The target was the DUF6794 domain-containing protein from Paenibacillus hunanensis.

Target sequence: MEKEKIVIDSLNELIDYILEHDLDEATKEKLREMDNTIGLHFSLGMYIRNHYELSDQIRVPNLLLEFKISWIKDEVERSGGNYKDALDSYEFWYPILTLDDEISDHITKKIWKKVRTE

Starting minibinder sequence: SLEEFQKQIKLAMKDARKAVKKVDKGEDEEKIIKKILKKYPLDVIQQAFFFTRKIVEQLEENGDSPEDKKELKMYKKMLKLLGKTIKKAQ

In silico complex, binder last:
Amino acid sequence: MEKEKIVIDSLNELIDYILEHDLDEATKEKLREMDNTIGLHFSLGMYIRNHYELSDQIRVPNLLLEFKISWIKDEVERSGGNYKDALDSYEFWYPILTLDDEISDHITKKIWKKVRTE
Amino acid sequence: SLEEFQKQIKLAMKDARKAVKKVDKGEDEEKIIKKILKKYPLDVIQQAFFFTRKIVEQLEENGDSPEDKKELKMYKKMLKLLGKTIKKAQ
Repeated sequence: MEKEKIVIDSLNELIDYILEHDLDEATKEKLREMDNTIGLHFSLGMYIRNHYELSDQIRVPNLLLEFKISWIKDEVERSGGNYKDALDSYEFWYPILTLDDEISDHITKKIWKKVRTE
Repeated sequence: SLEEFQKQIKLAMKDARKAVKKVDKGEDEEKIIKKILKKYPLDVIQQAFFFTRKIVEQLEENGDSPEDKKELKMYKKMLKLLGKTIKKAQ
């Protein structure tokens, strides 16, 4: 049987799982030195998209909900706006968003921030 | 190949910048959007949109110079144009 994808239907559990099982100390050290995560989209981001079923809404419905909530919170913090404006922005972009790209980018940023605070 | 895909994304972003300039000069946005849809597969346009949005975020967080503020304005216009392009394809 070919390598099966791992299903973890919780955003924080997935982040912790990746930190524990997928990143060695050399990779964590490189992350600590980075100023942003844009360059990781086709490396760590692609790995996350391919291994964790991020496009399968039936198998990860709670993760998708937690992503929406987390994305909106981050947008409020980034923009200095309020929850309603951030929700309106999410709903405006949602039909356009490449959700697995956005989810993997979100996870990558959270991992990056955790590694920098260790 | 991933390298050709990444090259096409960069080209689509350059074309989006040119498209914004043409629209600003009064050219027909709908015709320009249709040209982009003919030139690039949708997944390339979607990645161009993704990276344009990340650049906007980076400039909003860290961009302080007059040059950065000018670039922020341009990337926001590119983002809007690319978003309309994706909506047109759907």

All structures and binding outcomes described here were computed, and none was measured.

The first candidate carried K87F, and computed binding went down. In the binder's fourth helix, Lys87 had rested against target Ile96, while the phenylalanine also reached Phe92, Trp93 and Pro95. Elsewhere, binder Lys54 lost its salt bridge to target Glu102 and its contact with Asp105, and binder Phe50 left target Asp101. These losses may have outweighed the added packing. The starting design remained the incumbent.

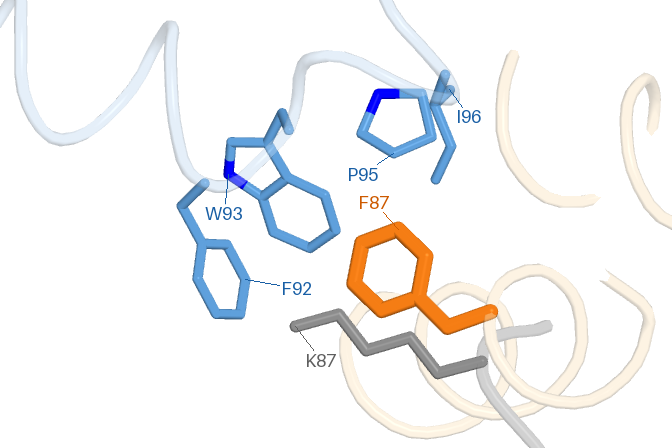
K87F is shown with the old side chain in gray, the new one in orange, and target Phe92, Trp93, Pro95 and Ile96 in blue. These views use one predicted model apiece and draw its polar contacts as dashes; the description keeps to bonds found in a majority of the models.

Together, L2V, F5R and K54R were predicted to be strongly deleterious. Leu2 and Phe5 in the binder's first helix had covered target Phe42, and Lys54 in its third had paired with target Glu102 and Asp105. The candidate could not be placed reliably. A shorter side chain and a new charge plausibly spoiled the hydrophobic cover, but no swap could be blamed individually.

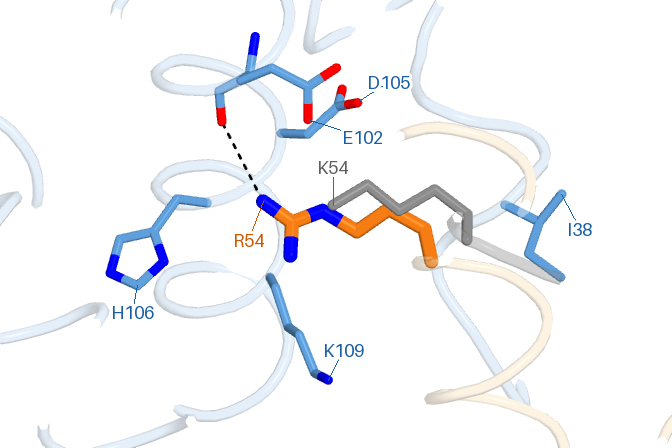
K54R is shown near target Ile38, Glu102, Asp105, His106 and Lys109.

The combination of F50Y, E57D and I86V was computed to be unfavorable. Binder Tyr50 kept the old ring's packing and added hydrogen bonds to target His41 and Asp105, while binder Val86 still met target Ile96. The shorter Asp57 lost the salt bridge to target Lys109 and only grazed Arg78, which may have cost more than the hydrogen bonds returned.

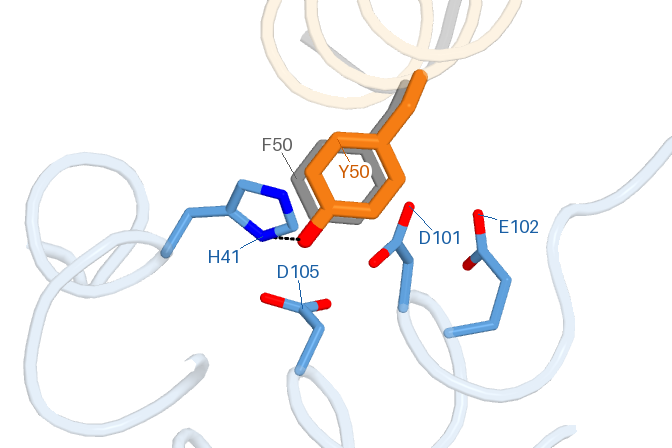
F50Y appears with target His41, Asp101, Glu102 and Asp105.

With Q47K, F51Y and E57I, computed binding went down sharply. No dependable complex emerged. In the binder's third helix, Gln47 had hydrogen-bonded to target His41 and Asp101, and Phe51 had nestled among target Ile38, His41 and Phe42. The swaps altered that hydrogen bonding, brought a hydroxyl to a largely nonpolar patch and removed the charge facing target Lys109; any of these could have mattered.

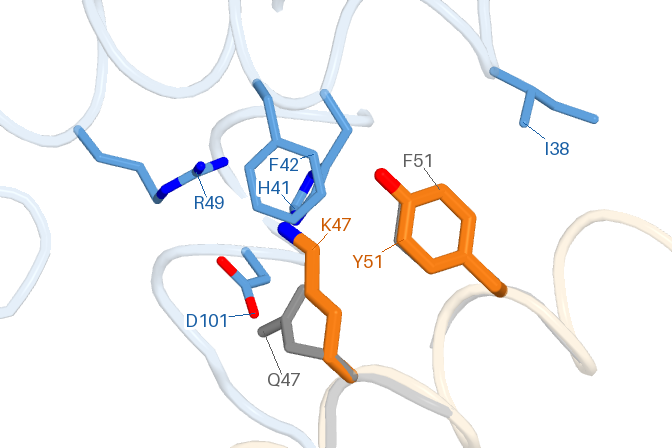
Q47K and F51Y are overlaid on the incumbent's pose, near target Ile38, His41, Phe42 and Asp101.

A candidate with Q47Y, F49S and E60R was computed to be highly unfavorable, and its placement was uncertain. Besides replacing binder Gln47, it removed the Phe49 ring that had lain against target Trp93 and Ile96, and reversed the charge of Glu60, the partner of target Arg78. The three effects could not be separated.

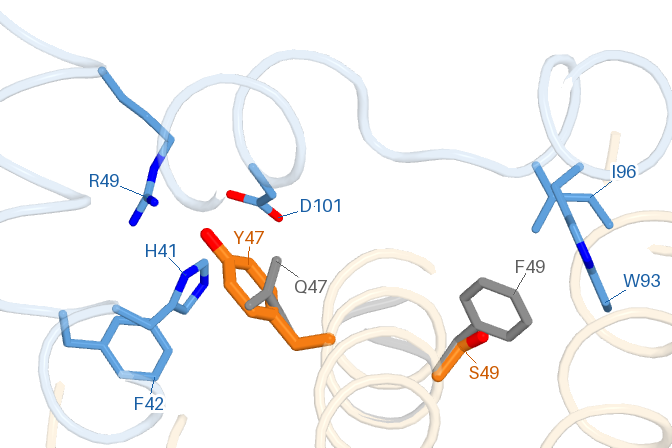
Q47Y and F49S are overlaid on the incumbent's pose, near target His41, Trp93, Ile96 and Asp101.

R53V alone sent computed binding far down. Arg53, in the binder's third helix, had formed a salt bridge with target Glu102. Valine offers neither the reach nor the charge, and the lack of a convincing bound arrangement suggested that the pair helped position the binder.

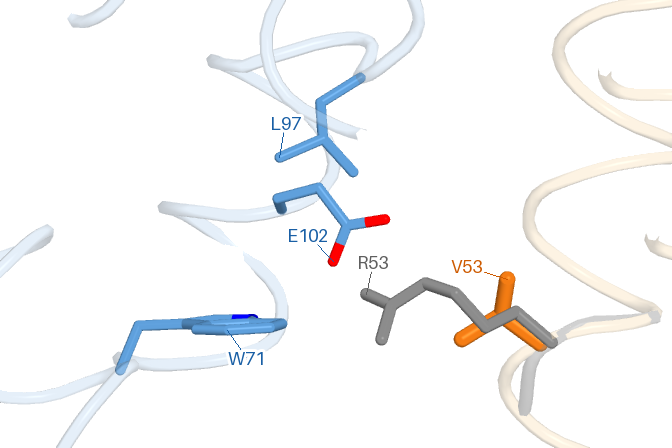
R53V is overlaid on the incumbent's pose, with target Trp71, Leu97 and Glu102.

Q47R was predicted to be severely deleterious, leaving no trustworthy model of the complex. Arginine might seem a natural partner for target Asp101, but binder Gln47 had engaged both that residue and target His41. Its compact, neutral amide, which can donate and accept hydrogen bonds, probably fitted better than a long cation.

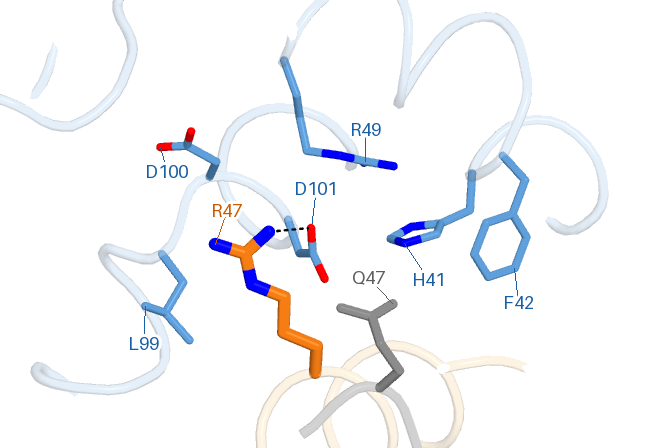
Q47R is drawn among target His41, Phe42, Arg49, Leu99, Asp100 and Asp101.

Computed binding went up with F50W. Binder Phe50 had lain against target His41, Asp101, Glu102 and Asp105, and the tryptophan kept this packing except at Glu102. The broader indole, with its polar NH, may have suited this polar surface, although the contacts alone did not explain the gain. This candidate became the incumbent.

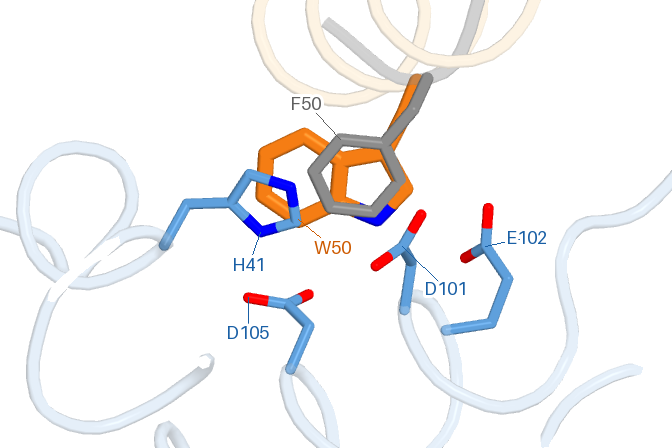
F50W is shown against target His41, Asp101, Glu102 and Asp105.

Adding Q46V, F49H and K87Y was computed to be unfavorable. Binder position 46 only brushed target Thr98 with either side chain. His49 gave up the phenylalanine's packing on target Trp93 and Ile96, merely skimming the former, and Tyr87 hardly reached target Ile96, where the lysine had by now been touching both it and Phe92. Thinner coverage of this hydrophobic patch was a likely cause, despite a new hydrogen bond from binder Trp50 to target Glu102.

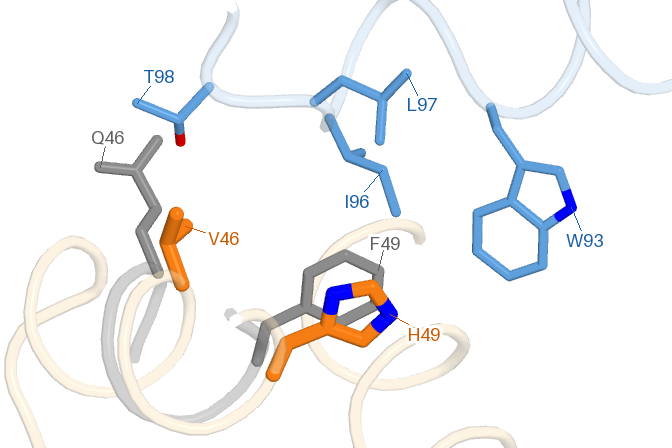
F49H and Q46V appear with target Trp93, Ile96, Leu97 and Thr98.

The swap L79E was predicted to be beneficial. Leu79, in the binder's fourth helix, had touched target Trp93 at the start but made no lasting contact in the incumbent. Glu79 lay against that ring, and binder Arg53 gained contact with target Leu97. Glutamate may have offered its methylenes to the indole while keeping its charge solvated. L79E was carried forward with F50W.

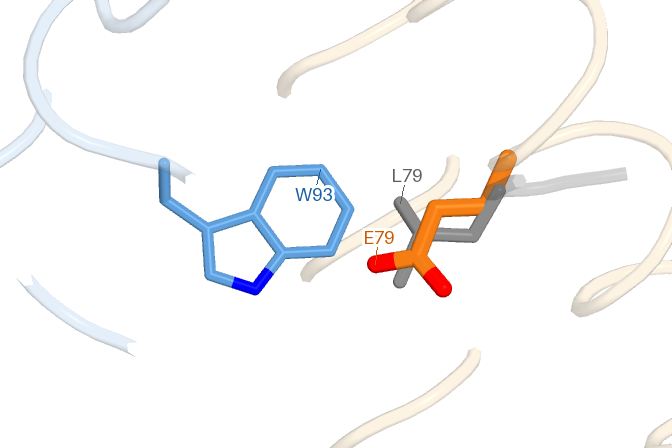
L79E is drawn beside target Trp93.

When I55F, Q58L and K87F were made together, computed binding went up. In the binder's third helix, Phe55 settled onto target Ile38, which isoleucine had scarcely reached, and Leu58 added Ile38 to the glutamine's contact with target Asn36. Binder Phe87 met target Ile96, as the lysine had. Better burial of Ile38 seemed the likeliest explanation, since K87F alone had been unfavorable in the starting design, but no swap was isolated here. All three entered the incumbent.

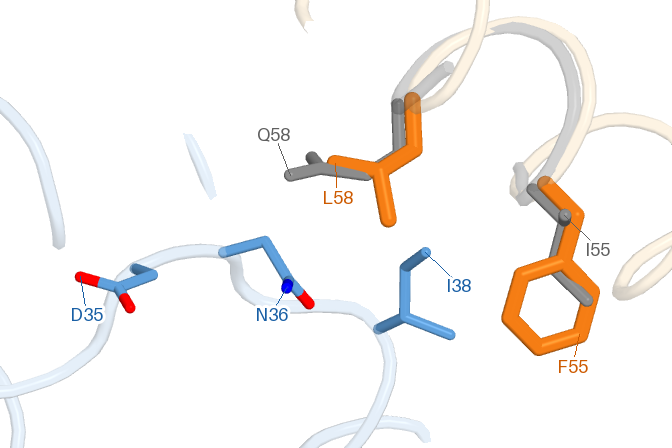
Q58L and I55F are shown with target Asp35, Asn36 and Ile38.

Q46L was computed to be strongly unfavorable. Binder Gln46 had made only glancing contact with target Thr98; leucine made no persistent contact, and binder Ile86 came away from target Ile96. A shift along that target loop was possible, but these small changes did not account for so large a drop.

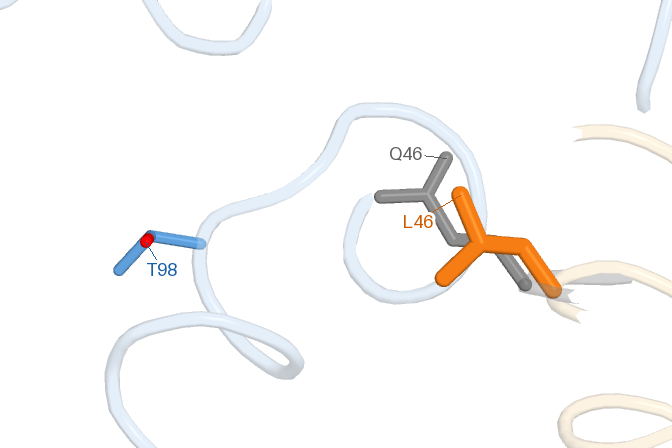
Q46L appears beside target Thr98.

With F5I, computed binding went down steeply. Binder Phe5 had leaned on target Phe42, whereas isoleucine found no stable partner on the target. Hydrophobicity alone was apparently insufficient without the reach and flat face of the ring.

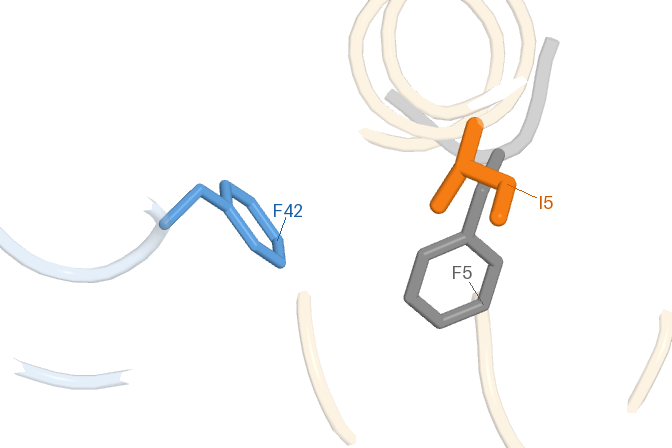
F5I is shown next to target Phe42.

The R53G candidate was predicted to be highly deleterious. In the incumbent, Arg53 both lay against target Trp93 and paired with Glu102. Glycine did neither, and the binder adopted a different pose. Losing the side chain probably removed an anchor, and glycine may also have loosened the helix.

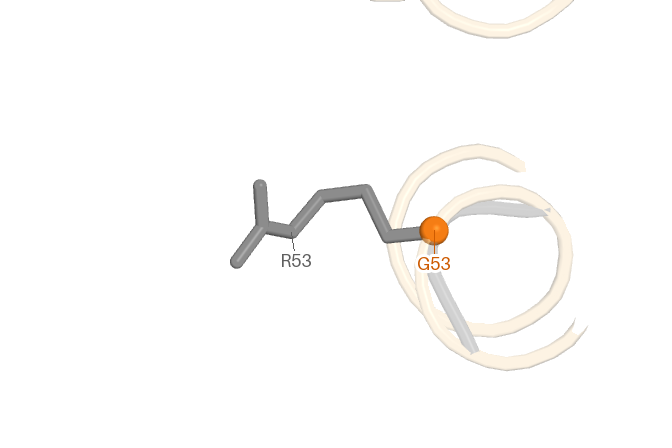
R53G is shown with the old binder laid onto the new pose and no target residue close enough to draw.

The charge reversal R53E drove computed binding far down, and no reliable pose was found. An acid now stood where the binder had paired with target Glu102, so repulsion was plausible. Given the similar results with valine and glycine, however, the loss of arginine itself was the simpler explanation.

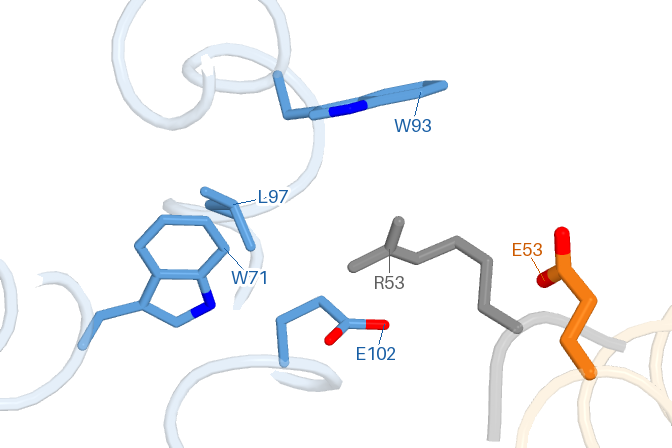
R53E is drawn with target Trp71, Trp93, Leu97 and Glu102.

F5A was computed to be very unfavorable. The binder's alanine could not maintain contact with target Phe42, and a new contact between binder Glu57 and target Arg78 did not compensate. As with isoleucine, the result pointed to a need for the ring.

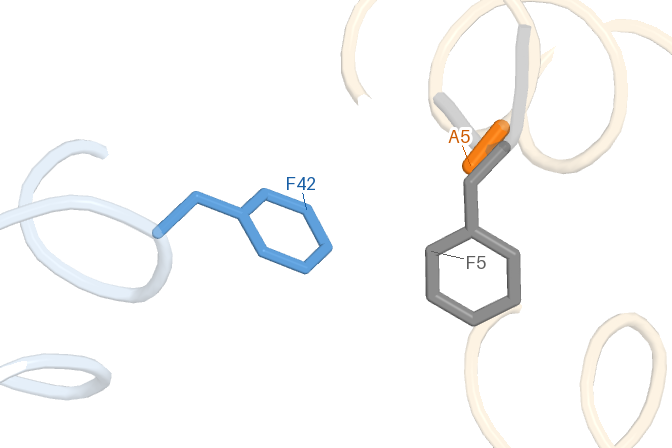
F5A appears next to target Phe42.

For E57Y, the predicted effect was strongly deleterious. Binder Glu57 had formed a salt bridge with target Lys109, while the neutral tyrosine held no consistent contact, and binder Trp50 lost its packing against target Asp101. Like the earlier candidates carrying aspartate or isoleucine here, this suggested that both charge and length mattered.

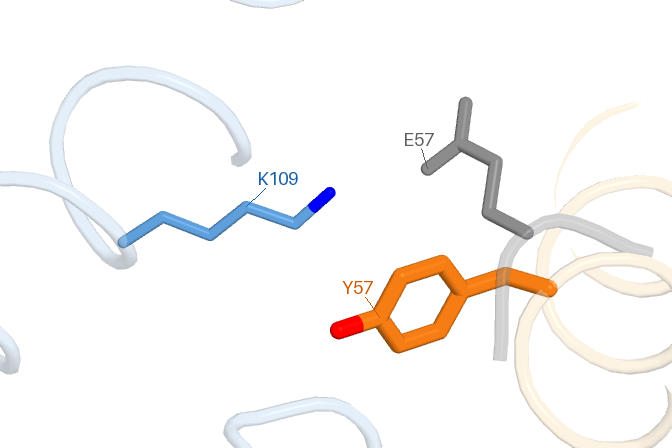
E57Y is shown near target Lys109.

L2Y brought computed binding down by a wide margin. Binder Leu2 had touched both target Phe42 and Met46, and tyrosine retained only Met46. The larger, more rigid side chain probably could not fit into the cluster around Phe42.

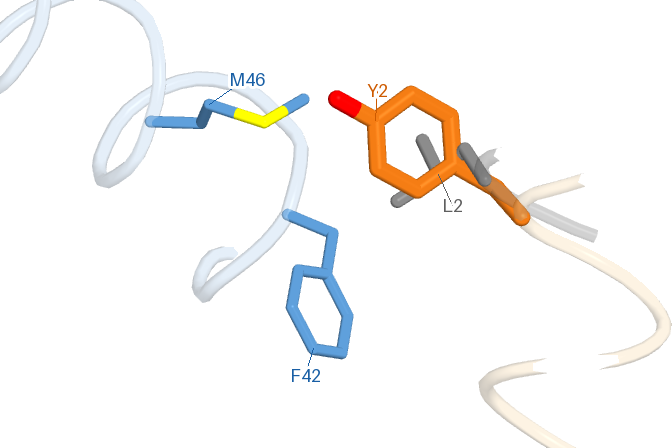
L2Y is drawn with target Phe42 and Met46.

The best design overall was the incumbent carrying F50W, I55F, Q58L, L79E and K87F. Its computed binding was far above that of the starting design, and its interface was predicted with confidence.

Final sequence: SLEEFQKQIKLAMKDARKAVKKVDKGEDEEKIIKKILKKYPLDVIQQAFWFTRKFVELLEENGDSPEDKKELKMYKKMEKLLGKTIFKAQ

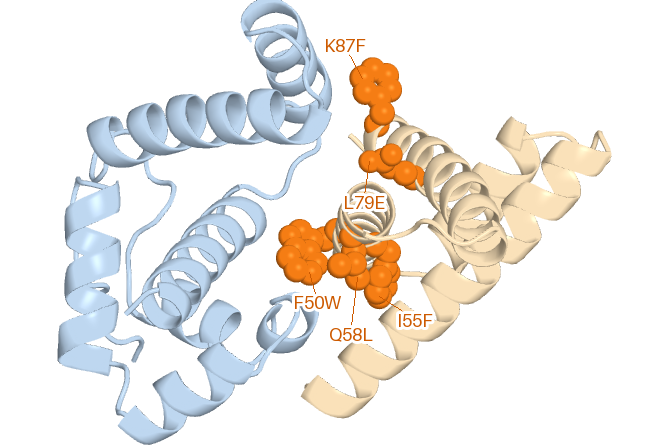
The final complex is shown with the target in pale blue, the binder in pale orange and the side chains that differ from the start as orange spheres.

The predictions favored a binder that covered the target's hydrophobic patches with well-fitted side chains. Target Phe42 was surrounded by binder Leu2, Phe5, Gln6, Ile9 and Phe51, with leucine preferred at position 2 and an aromatic ring at 5. Target Ile38 took the bulky nonpolar Phe51, Phe55 and Leu58, the latter two supported only as part of a group. Target Trp93 and Ile96 were covered by binder Phe49, Glu79, Ile86 and Phe87, with glutamate preferred to leucine at 79 and no separate benefit shown for Phe87.

Along the binder's third helix, the models favored an amide at 47 for target His41 and Asp101, tryptophan at 50, and positive charges at 53 and 54 facing target Glu102 and Asp105, with the clearest evidence for Arg53. Binder glutamates at 57 and 60 complemented target Lys109 and Arg78. The predictions argued against replacing binder Arg53, Gln47 or Glu57, shrinking Phe5, or putting tyrosine at 2 or leucine at 46, and against gaining new contacts at the expense of existing salt bridges.